# Mutating a minibinder against a Curtobacterium MmcQ/YjbR protein

The target, an MmcQ/YjbR family DNA-binding protein from Curtobacterium: MDGTTLHTIVARTAMALPAVTETQPFGEGTDVYKVVDKMFAMNAELRGVAIVNLKCAPPHGAALVRDHPEITPGWHMDKRHWITLSPGEGIDEQMVEDLVANAWDLVVAGLPRARRPYDPGRGAGPA

The 65-residue starting binder: EDLGLFDLLMEKIRSLMNRRERREGRRIRREYAAAYNADDADELDRVMDEFEDFASEVRERARRQ

This is the structural model for those sequences.
Amino acid sequence: MDGTTLHTIVARTAMALPAVTETQPFGEGTDVYKVVDKMFAMNAELRGVAIVNLKCAPPHGAALVRDHPEITPGWHMDKRHWITLSPGEGIDEQMVEDLVANAWDLVVAGLPRARRPYDPGRGAGPA
Amino acid sequence: EDLGLFDLLMEKIRSLMNRRERREGRRIRREYAAAYNADDADELDRVMDEFEDFASEVRERARRQ
Repeated sequence: MDGTTLHTIVARTAMALPAVTETQPFGEGTDVYKVVDKMFAMNAELRGVAIVNLKCAPPHGAALVRDHPEITPGWHMDKRHWITLSPGEGIDEQMVEDLVANAWDLVVAGLPRARRPYDPGRGAGPA
Repeated sequence: EDLGLFDLLMEKIRSLMNRRERREGRRIRREYAAAYNADDADELDRVMDEFEDFASEVRERARRQ
């Protein structure tokens, strides 16, 4: 999948989830996605190439990095809890959608129960 | 030292920063580097949030001027 499509899918998927905001704190070309003021995804560019940073559980991130050349440990972020996606043939729409939703779920699971957005379709309910 | 994404993001706003903001940016960078070298996930998240707020403030001030 190309970089424009990658960024479009991330933005569309993130904005369809509950309580998500999109901002550009560093200017055009960098989009930050937060749920209840916690970042879970970022669309950015590295040397003109689209990249995506996503929050990820460490065992899952390690498996993704091992199995996908397009996926690396978070580029100079918390390397255990972030991954970086690059454009490439090993990345498809369903995978990106699932990873964005998993990033949202992970951040929400870390919120105090009273602050969690409710989404019965995502499993981020009153647990 | 190279902080990759952090330095790339700081560079996007560097030309907008005044003298006080340049000092504050250097302080935030030192905090991020320390957290990164210590593998302190919670501190990295906290400093990135502080960096985002700082960047937004720099851009908003520069836009008004």

The site spans target loops bearing Pro25, Phe26, Trp75 and His76, and strands bearing Lys34, Met42 and Lys55. The binder's first and third helices both meet target Phe26, while its second reaches target His76. Below, residues are the binder's unless assigned to the target.

Every structure and binding effect here is computed, not measured. Each step mutates the incumbent, the best design so far, and only an improvement replaces it.

## Step 1: G4E/A41G/S56N

Compared with the incumbent, the binder carrying G4E/A41G/S56N shows a predicted loss of affinity. Loop residue Glu4 gains a salt bridge to target Arg47 and Asn56 packs on target Pro25. However, Gly41 nearly leaves target Asp78, and Lys12 loses its hydrogen bond to the target's Glu28 backbone.

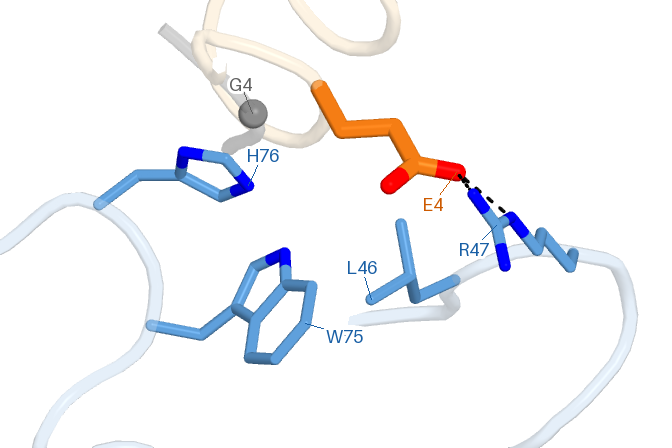
G4E near target Arg47 and His76, with the old side chain gray, the new orange and target residues blue. Throughout, dashed lines are the polar contacts of just the one model drawn; the text goes by what most predictions agree on, which may be fewer bonds.

## Step 2: L5Y/A41K

The binder with L5Y/A41K is a weaker predicted hit. In helix 1, Tyr5 keeps target Trp75 but exchanges target Met77 for Met42, Ala44 and Ile51. Lys41 moves from target Asp78 to His81. These contacts do not explain the decline.

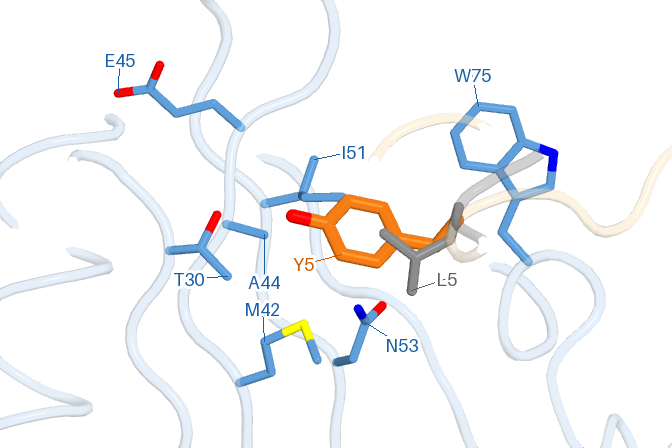
L5Y among target Met42, Ala44, Ile51 and Trp75.

## Step 3: G4A/F51S

Provided G4A/F51S is present, the binder's hold is expected to loosen. Ala4 only grazes target His76. In helix 3, small, polar Ser51 gives up most of phenylalanine's packing on target Phe26, a plausible but unisolated cause.

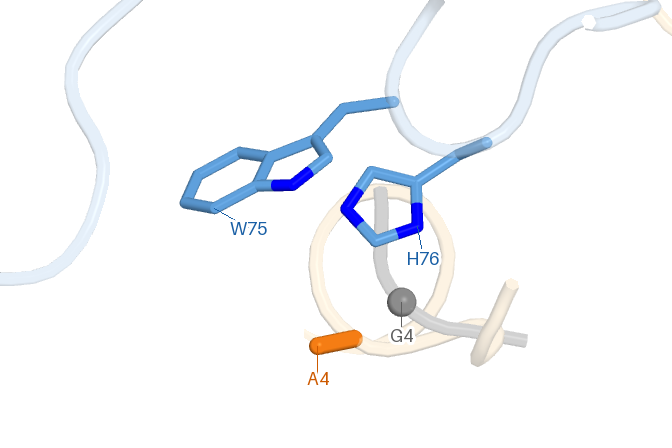
G4A beside target Trp75 and His76.

## Step 4: L5I/F51L/A55G

Per the model, L5I/F51L/A55G probably leaves recognition intact, so the incumbent stays. Ile5 adds target Met42 and Leu51 retains target Phe26, which Gly55 now scarcely reaches. Asp45 and Asp49 gain polar contacts while Lys12 loses one, so opposing effects may cancel.

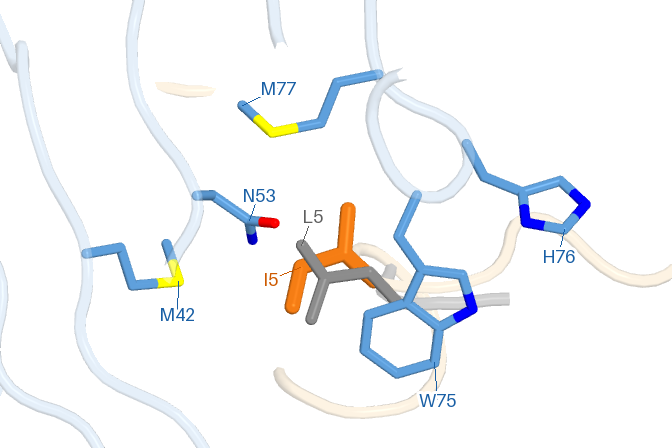
L5I among target Met42, Trp75 and Met77.

## Step 5: I13V/D39T/A55K

With I13V/D39T/A55K, the modelled binder holds the target far less firmly. No reliable complex emerges. Ile13 and Ala55 both packed on target Phe26, and Asp39's backbone bonded to target Arg80. A long lysine may crowd the target's ring, though any of the mutations could be responsible.

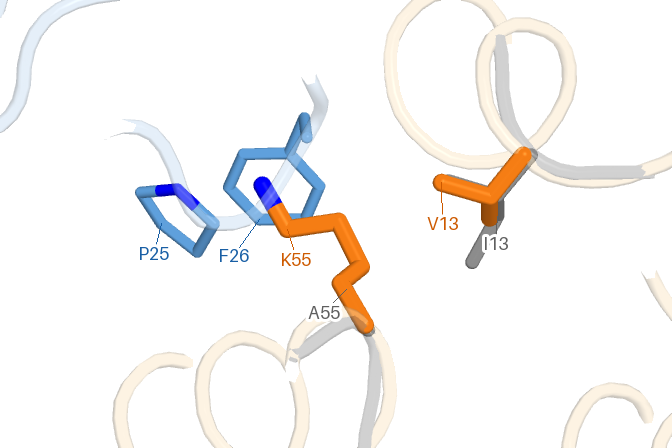
A55K and I13V, laid onto the earlier pose, near target Pro25 and Phe26.

## Step 6: Y32F/F51Y

Relative to the incumbent, Y32F/F51Y lowers predicted affinity. Removing the hydroxyl at position 32, in helix 2, eliminates a hydrogen bond to the target's His76 backbone. Tyr51 still packs on target Phe26, but Arg59 no longer does. Either loss could matter.

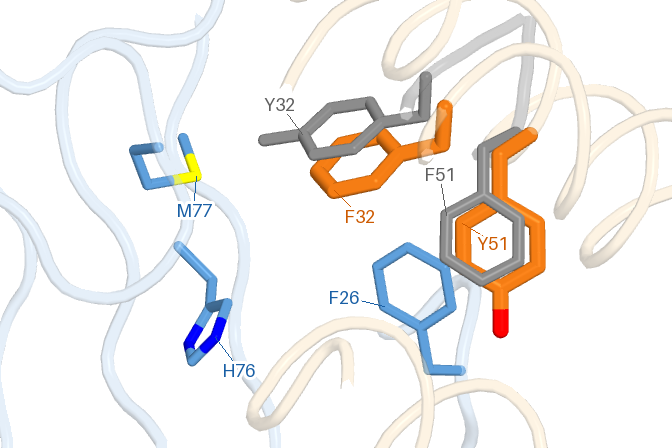
Y32F and F51Y with target Phe26, His76 and Met77.

## Step 7: D39E/E52A

The binder with D39E/E52A is a stronger predicted hit and becomes the incumbent. Loop residue Glu39 loses the backbone bond to target Arg80. Ala52 keeps target Pro25 but gives up target Phe26 and the salt bridge to target Lys34.

Elsewhere, Leu9 and Met48 gain packing on target Met42 and Met39 respectively, and Asp45 bonds to target Trp82, although Lys12 and Arg59 lose hydrogen bonds. The pair may let the helices settle more favorably.

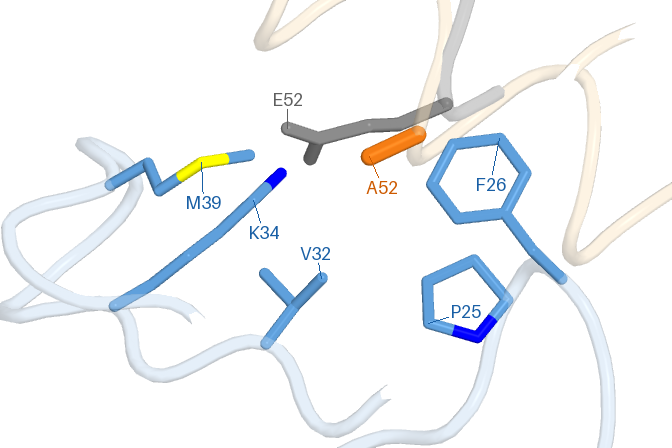
E52A near target Pro25, Phe26 and Lys34.

## Step 8: L5I

With L5I present, the binder's hold should remain about the same, and the incumbent stays. Isoleucine keeps target Trp75 and trades target Met77 for Met42, apparently an even exchange of hydrophobic packing.

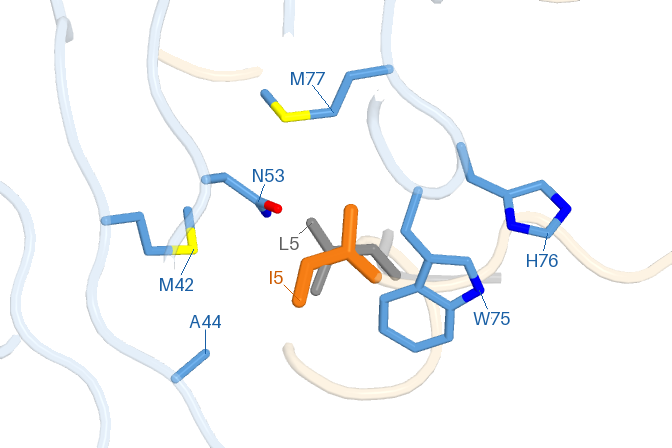
L5I among target Met42, Trp75 and Met77.

## Step 9: A41N/A55P

Per the model, A41N/A55P probably impairs recognition severely. The binder cannot be placed with confidence. The alanines had packed on target Asp78 and on target Pro25 and Phe26, respectively. Proline lacks the amide hydrogen that a helix needs, so it may distort helix 3.

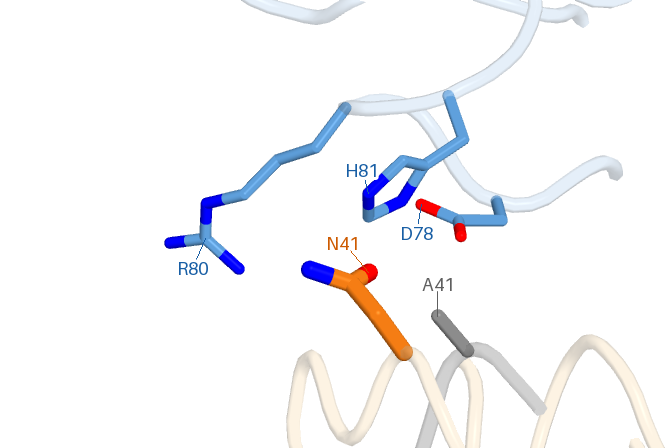
A41N near target Asp78, Arg80 and His81.

## Step 10: F51L

With F51L, the modelled binder holds the target about as firmly, leaving the incumbent in place. Leucine packs on target Phe26 as phenylalanine did, suggesting that nonpolar bulk suffices without an aromatic ring.

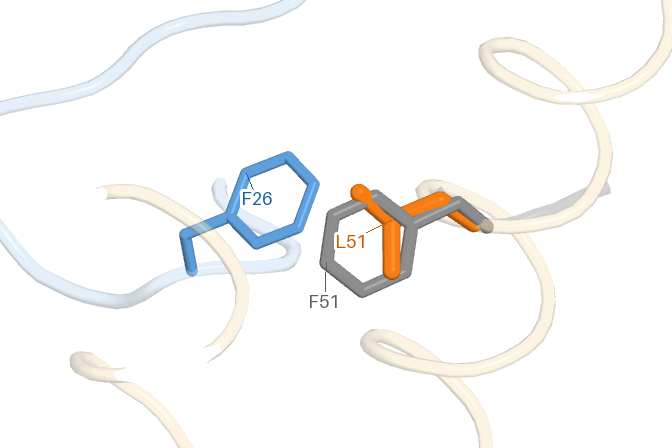
F51L against target Phe26.

## Step 11: L5A/D45K

Against the incumbent, the binder carrying L5A/D45K shows a large predicted loss of affinity. Its placement is unreliable. Alanine removes bulk that lay on target Trp75 and Met77. Asp45 had paired with target Lys55 and bonded to target Trp82, and a lysine there would face a like charge.

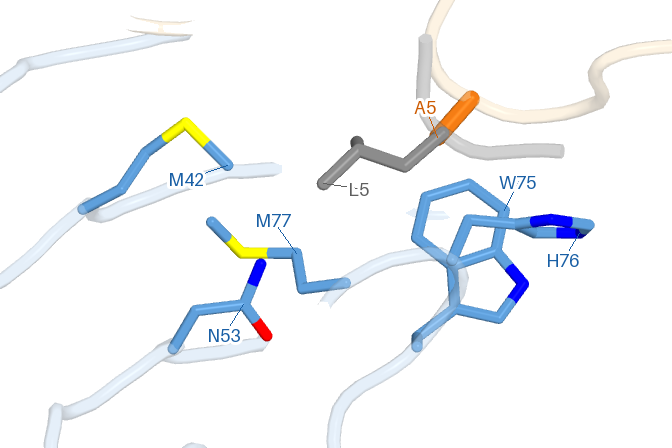
L5A near target Met42, Trp75 and Met77.

## Step 12: L3F/D49P

The binder with L3F/D49P is a much weaker predicted hit. No dependable pose is found. Leu3 only brushed target His76, whereas Asp49 packed on target Lys38 and bonded to the target's Met39 backbone. Proline would forfeit that bond and could kink helix 3.

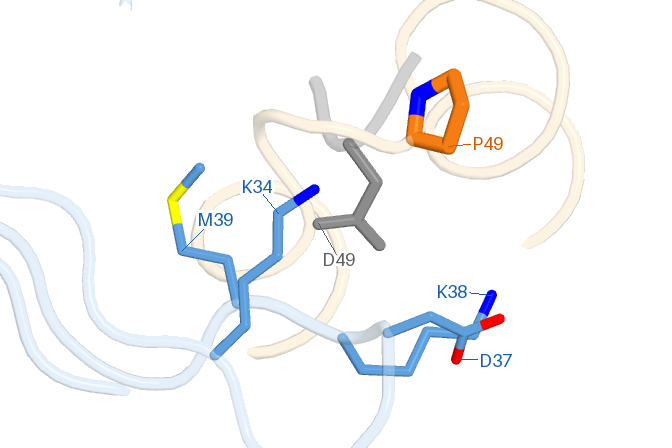
D49P, laid onto the earlier pose, near target Lys34, Lys38 and Met39.

## Step 13: L9R/Y36Q

Provided L9R/Y36Q is present, the hold is expected to loosen sharply. The complex is too uncertain to show contacts. Arginine brings charge to where Leu9 packed on target Phe26 and Met42, and glutamine removes the ring that rested on target His76. Both plausibly hurt.

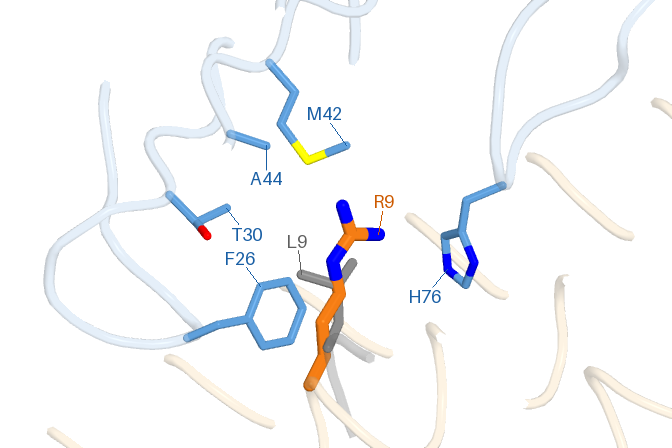
L9R near target Phe26 and Met42.

## Step 14: A55G

Per the model, A55G probably enhances recognition greatly, and it is carried forward. Glycine hardly contacts target Pro25 and Phe26, where alanine packed. Meanwhile Asp49 gains a backbone hydrogen bond to target Lys34, and Arg59 regains its bond to the target's Gln24 backbone.

Removing the methyl may let helix 3 sit closer. Step 4 included this mutation without net benefit, so its value seems to depend on the surrounding sequence.

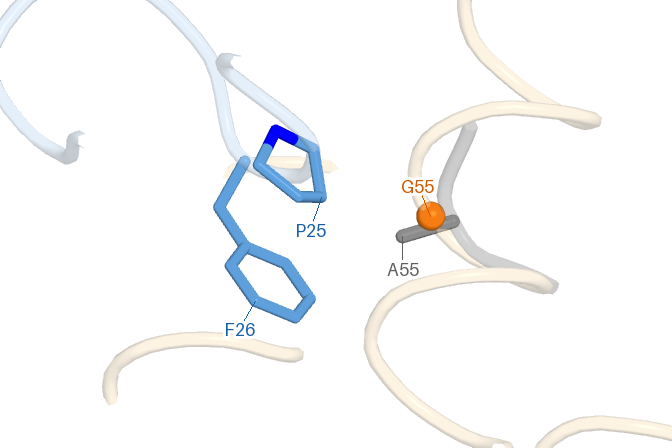
A55G facing target Pro25 and Phe26.

## Step 15: L5I/A41G/S56L

With L5I/A41G/S56L, the modelled binder holds the target more firmly and becomes the incumbent. Leu56 packs on target Thr23 and Pro25, which serine only skimmed. Ile5 trades target Met77 for Met42 and His76, Asp2 bonds to that histidine, and Gly41 draws back from target Asp78. Since L5I alone was neutral earlier, Leu56 is an attractive explanation, but it is never tested singly.

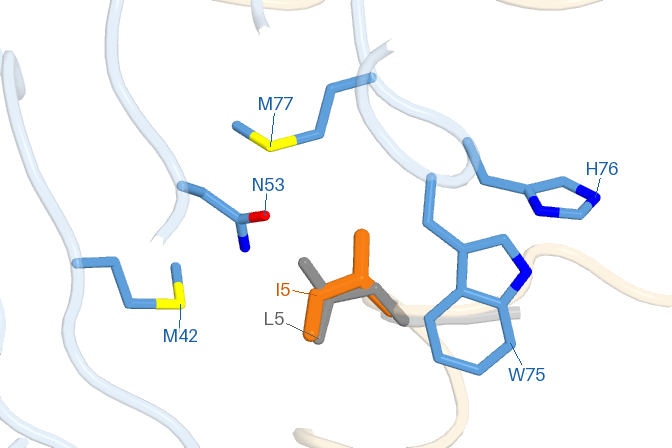
L5I among target Met42, Trp75 and His76.

## Step 16: I13M/Y36S/M48G

Compared with the incumbent, I13M/Y36S/M48G brings a large drop in predicted affinity. Met13 keeps target Phe26, but Ser36 loses target His76 and Gly48 all but loses target Met39. Asp2 and Ile5 also release target His76. New hydrogen bonds from Lys12 and Glu39 apparently cannot replace the packing.

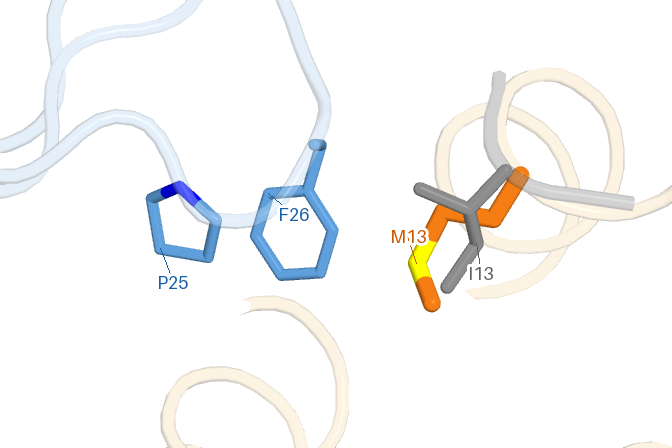
I13M near target Pro25 and Phe26.

## Step 17: G4V

The binder with G4V is a far weaker predicted hit. Valine packs on target His76, which glycine only grazed, but Leu8 loses target Trp75 and Tyr36 loses target His76. A side chain here may wedge the surfaces apart, consistent with the declines in steps 1 and 3.

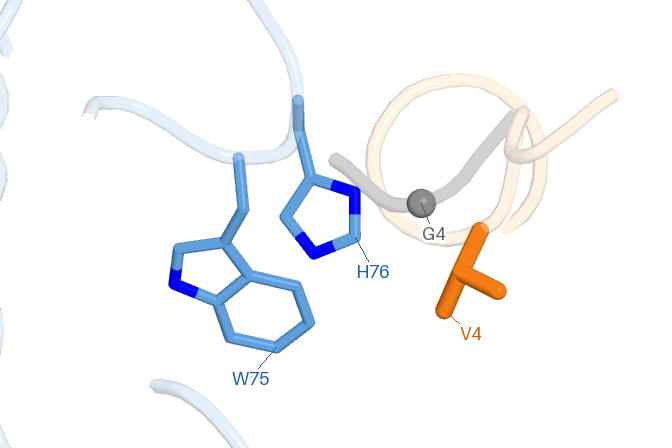
G4V beside target Trp75 and His76.

## Step 18: K12Q/E39S/L56P

With K12Q/E39S/L56P present, the hold should loosen greatly. Gln12 retains target Phe26, and position 39 stays peripheral. Pro56 keeps target Pro25 but loses target Thr23, while Asp49 loses contacts with target Lys34 and Lys38. Proline may again be disturbing helix 3.

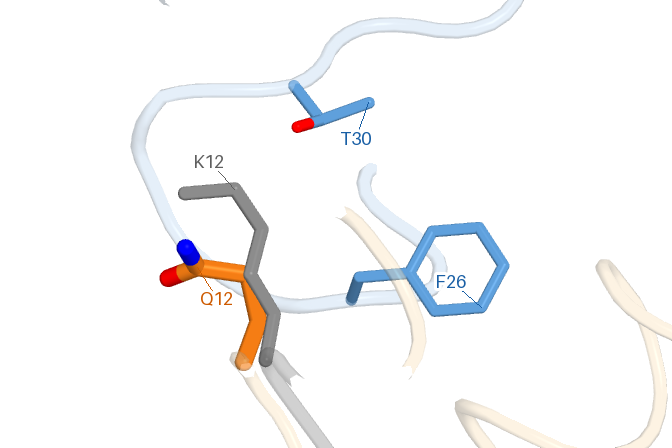
K12Q near target Phe26 and Thr30.

## Step 19: E39R/D49I

Per the model, E39R/D49I probably impairs recognition. Arg39 only brushes target Arg80. Ile49 packs on target Lys34 and Met39 but loses aspartate's hydrogen bonds to them and its salt bridge to target Lys38. This lysine-rich patch seems to prefer a carboxylate.

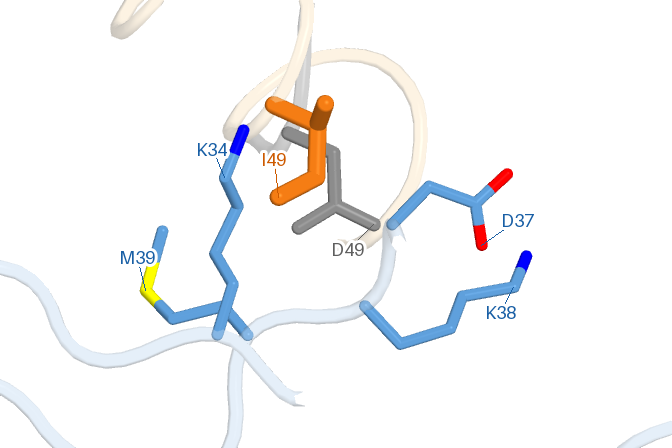
D49I among target Lys34, Lys38 and Met39.

## The resulting design

The best design comes from step 15 and carries L5I/D39E/A41G/E52A/A55G/S56L. It is predicted to bind far better than the start, with a confidently modelled interface.

Its sequence: EDLGIFDLLMEKIRSLMNRRERREGRRIRREYAAAYNAEDGDELDRVMDEFADFGLEVRERARRQ

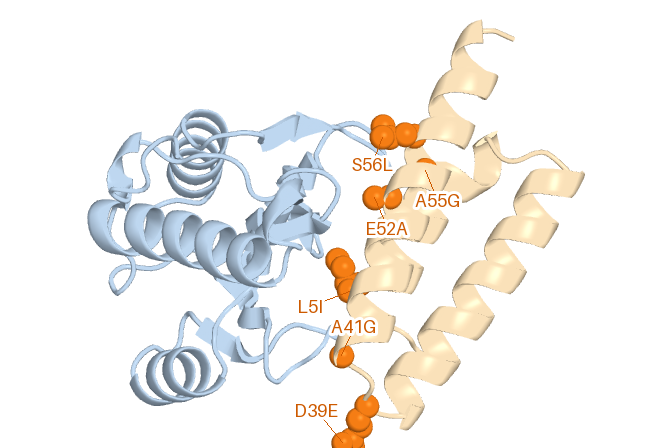
The final complex, with the target pale blue, the binder pale orange and mutated side chains as orange spheres.

## What the target wants

The predictions favor nonpolar packing around target Phe26, supplied by Leu9, Ile13 and phenylalanine or leucine at 51. Leucine or isoleucine at 5, with Leu8, covers target Trp75. Tyr32 and Tyr36 engage target His76, Met48 lies on target Met39, and Leu56 on target Thr23 and Pro25.

Acidic side chains suit the target's lysines: Asp45 pairs with target Lys55, Asp49 with target Lys38, and Asp53 with target Lys34. Arg59 adds a bond to the target's Gln24 backbone.

The clearest single-mutation evidence favors glycine at 4 and 55, where leaving room seems worth more than a direct contact. Evidence from combined mutations is less certain, but it argues against proline in helix 3, charge at 9, replacing Asp45 or Asp49, and small side chains at 5, 36, 48 or 51.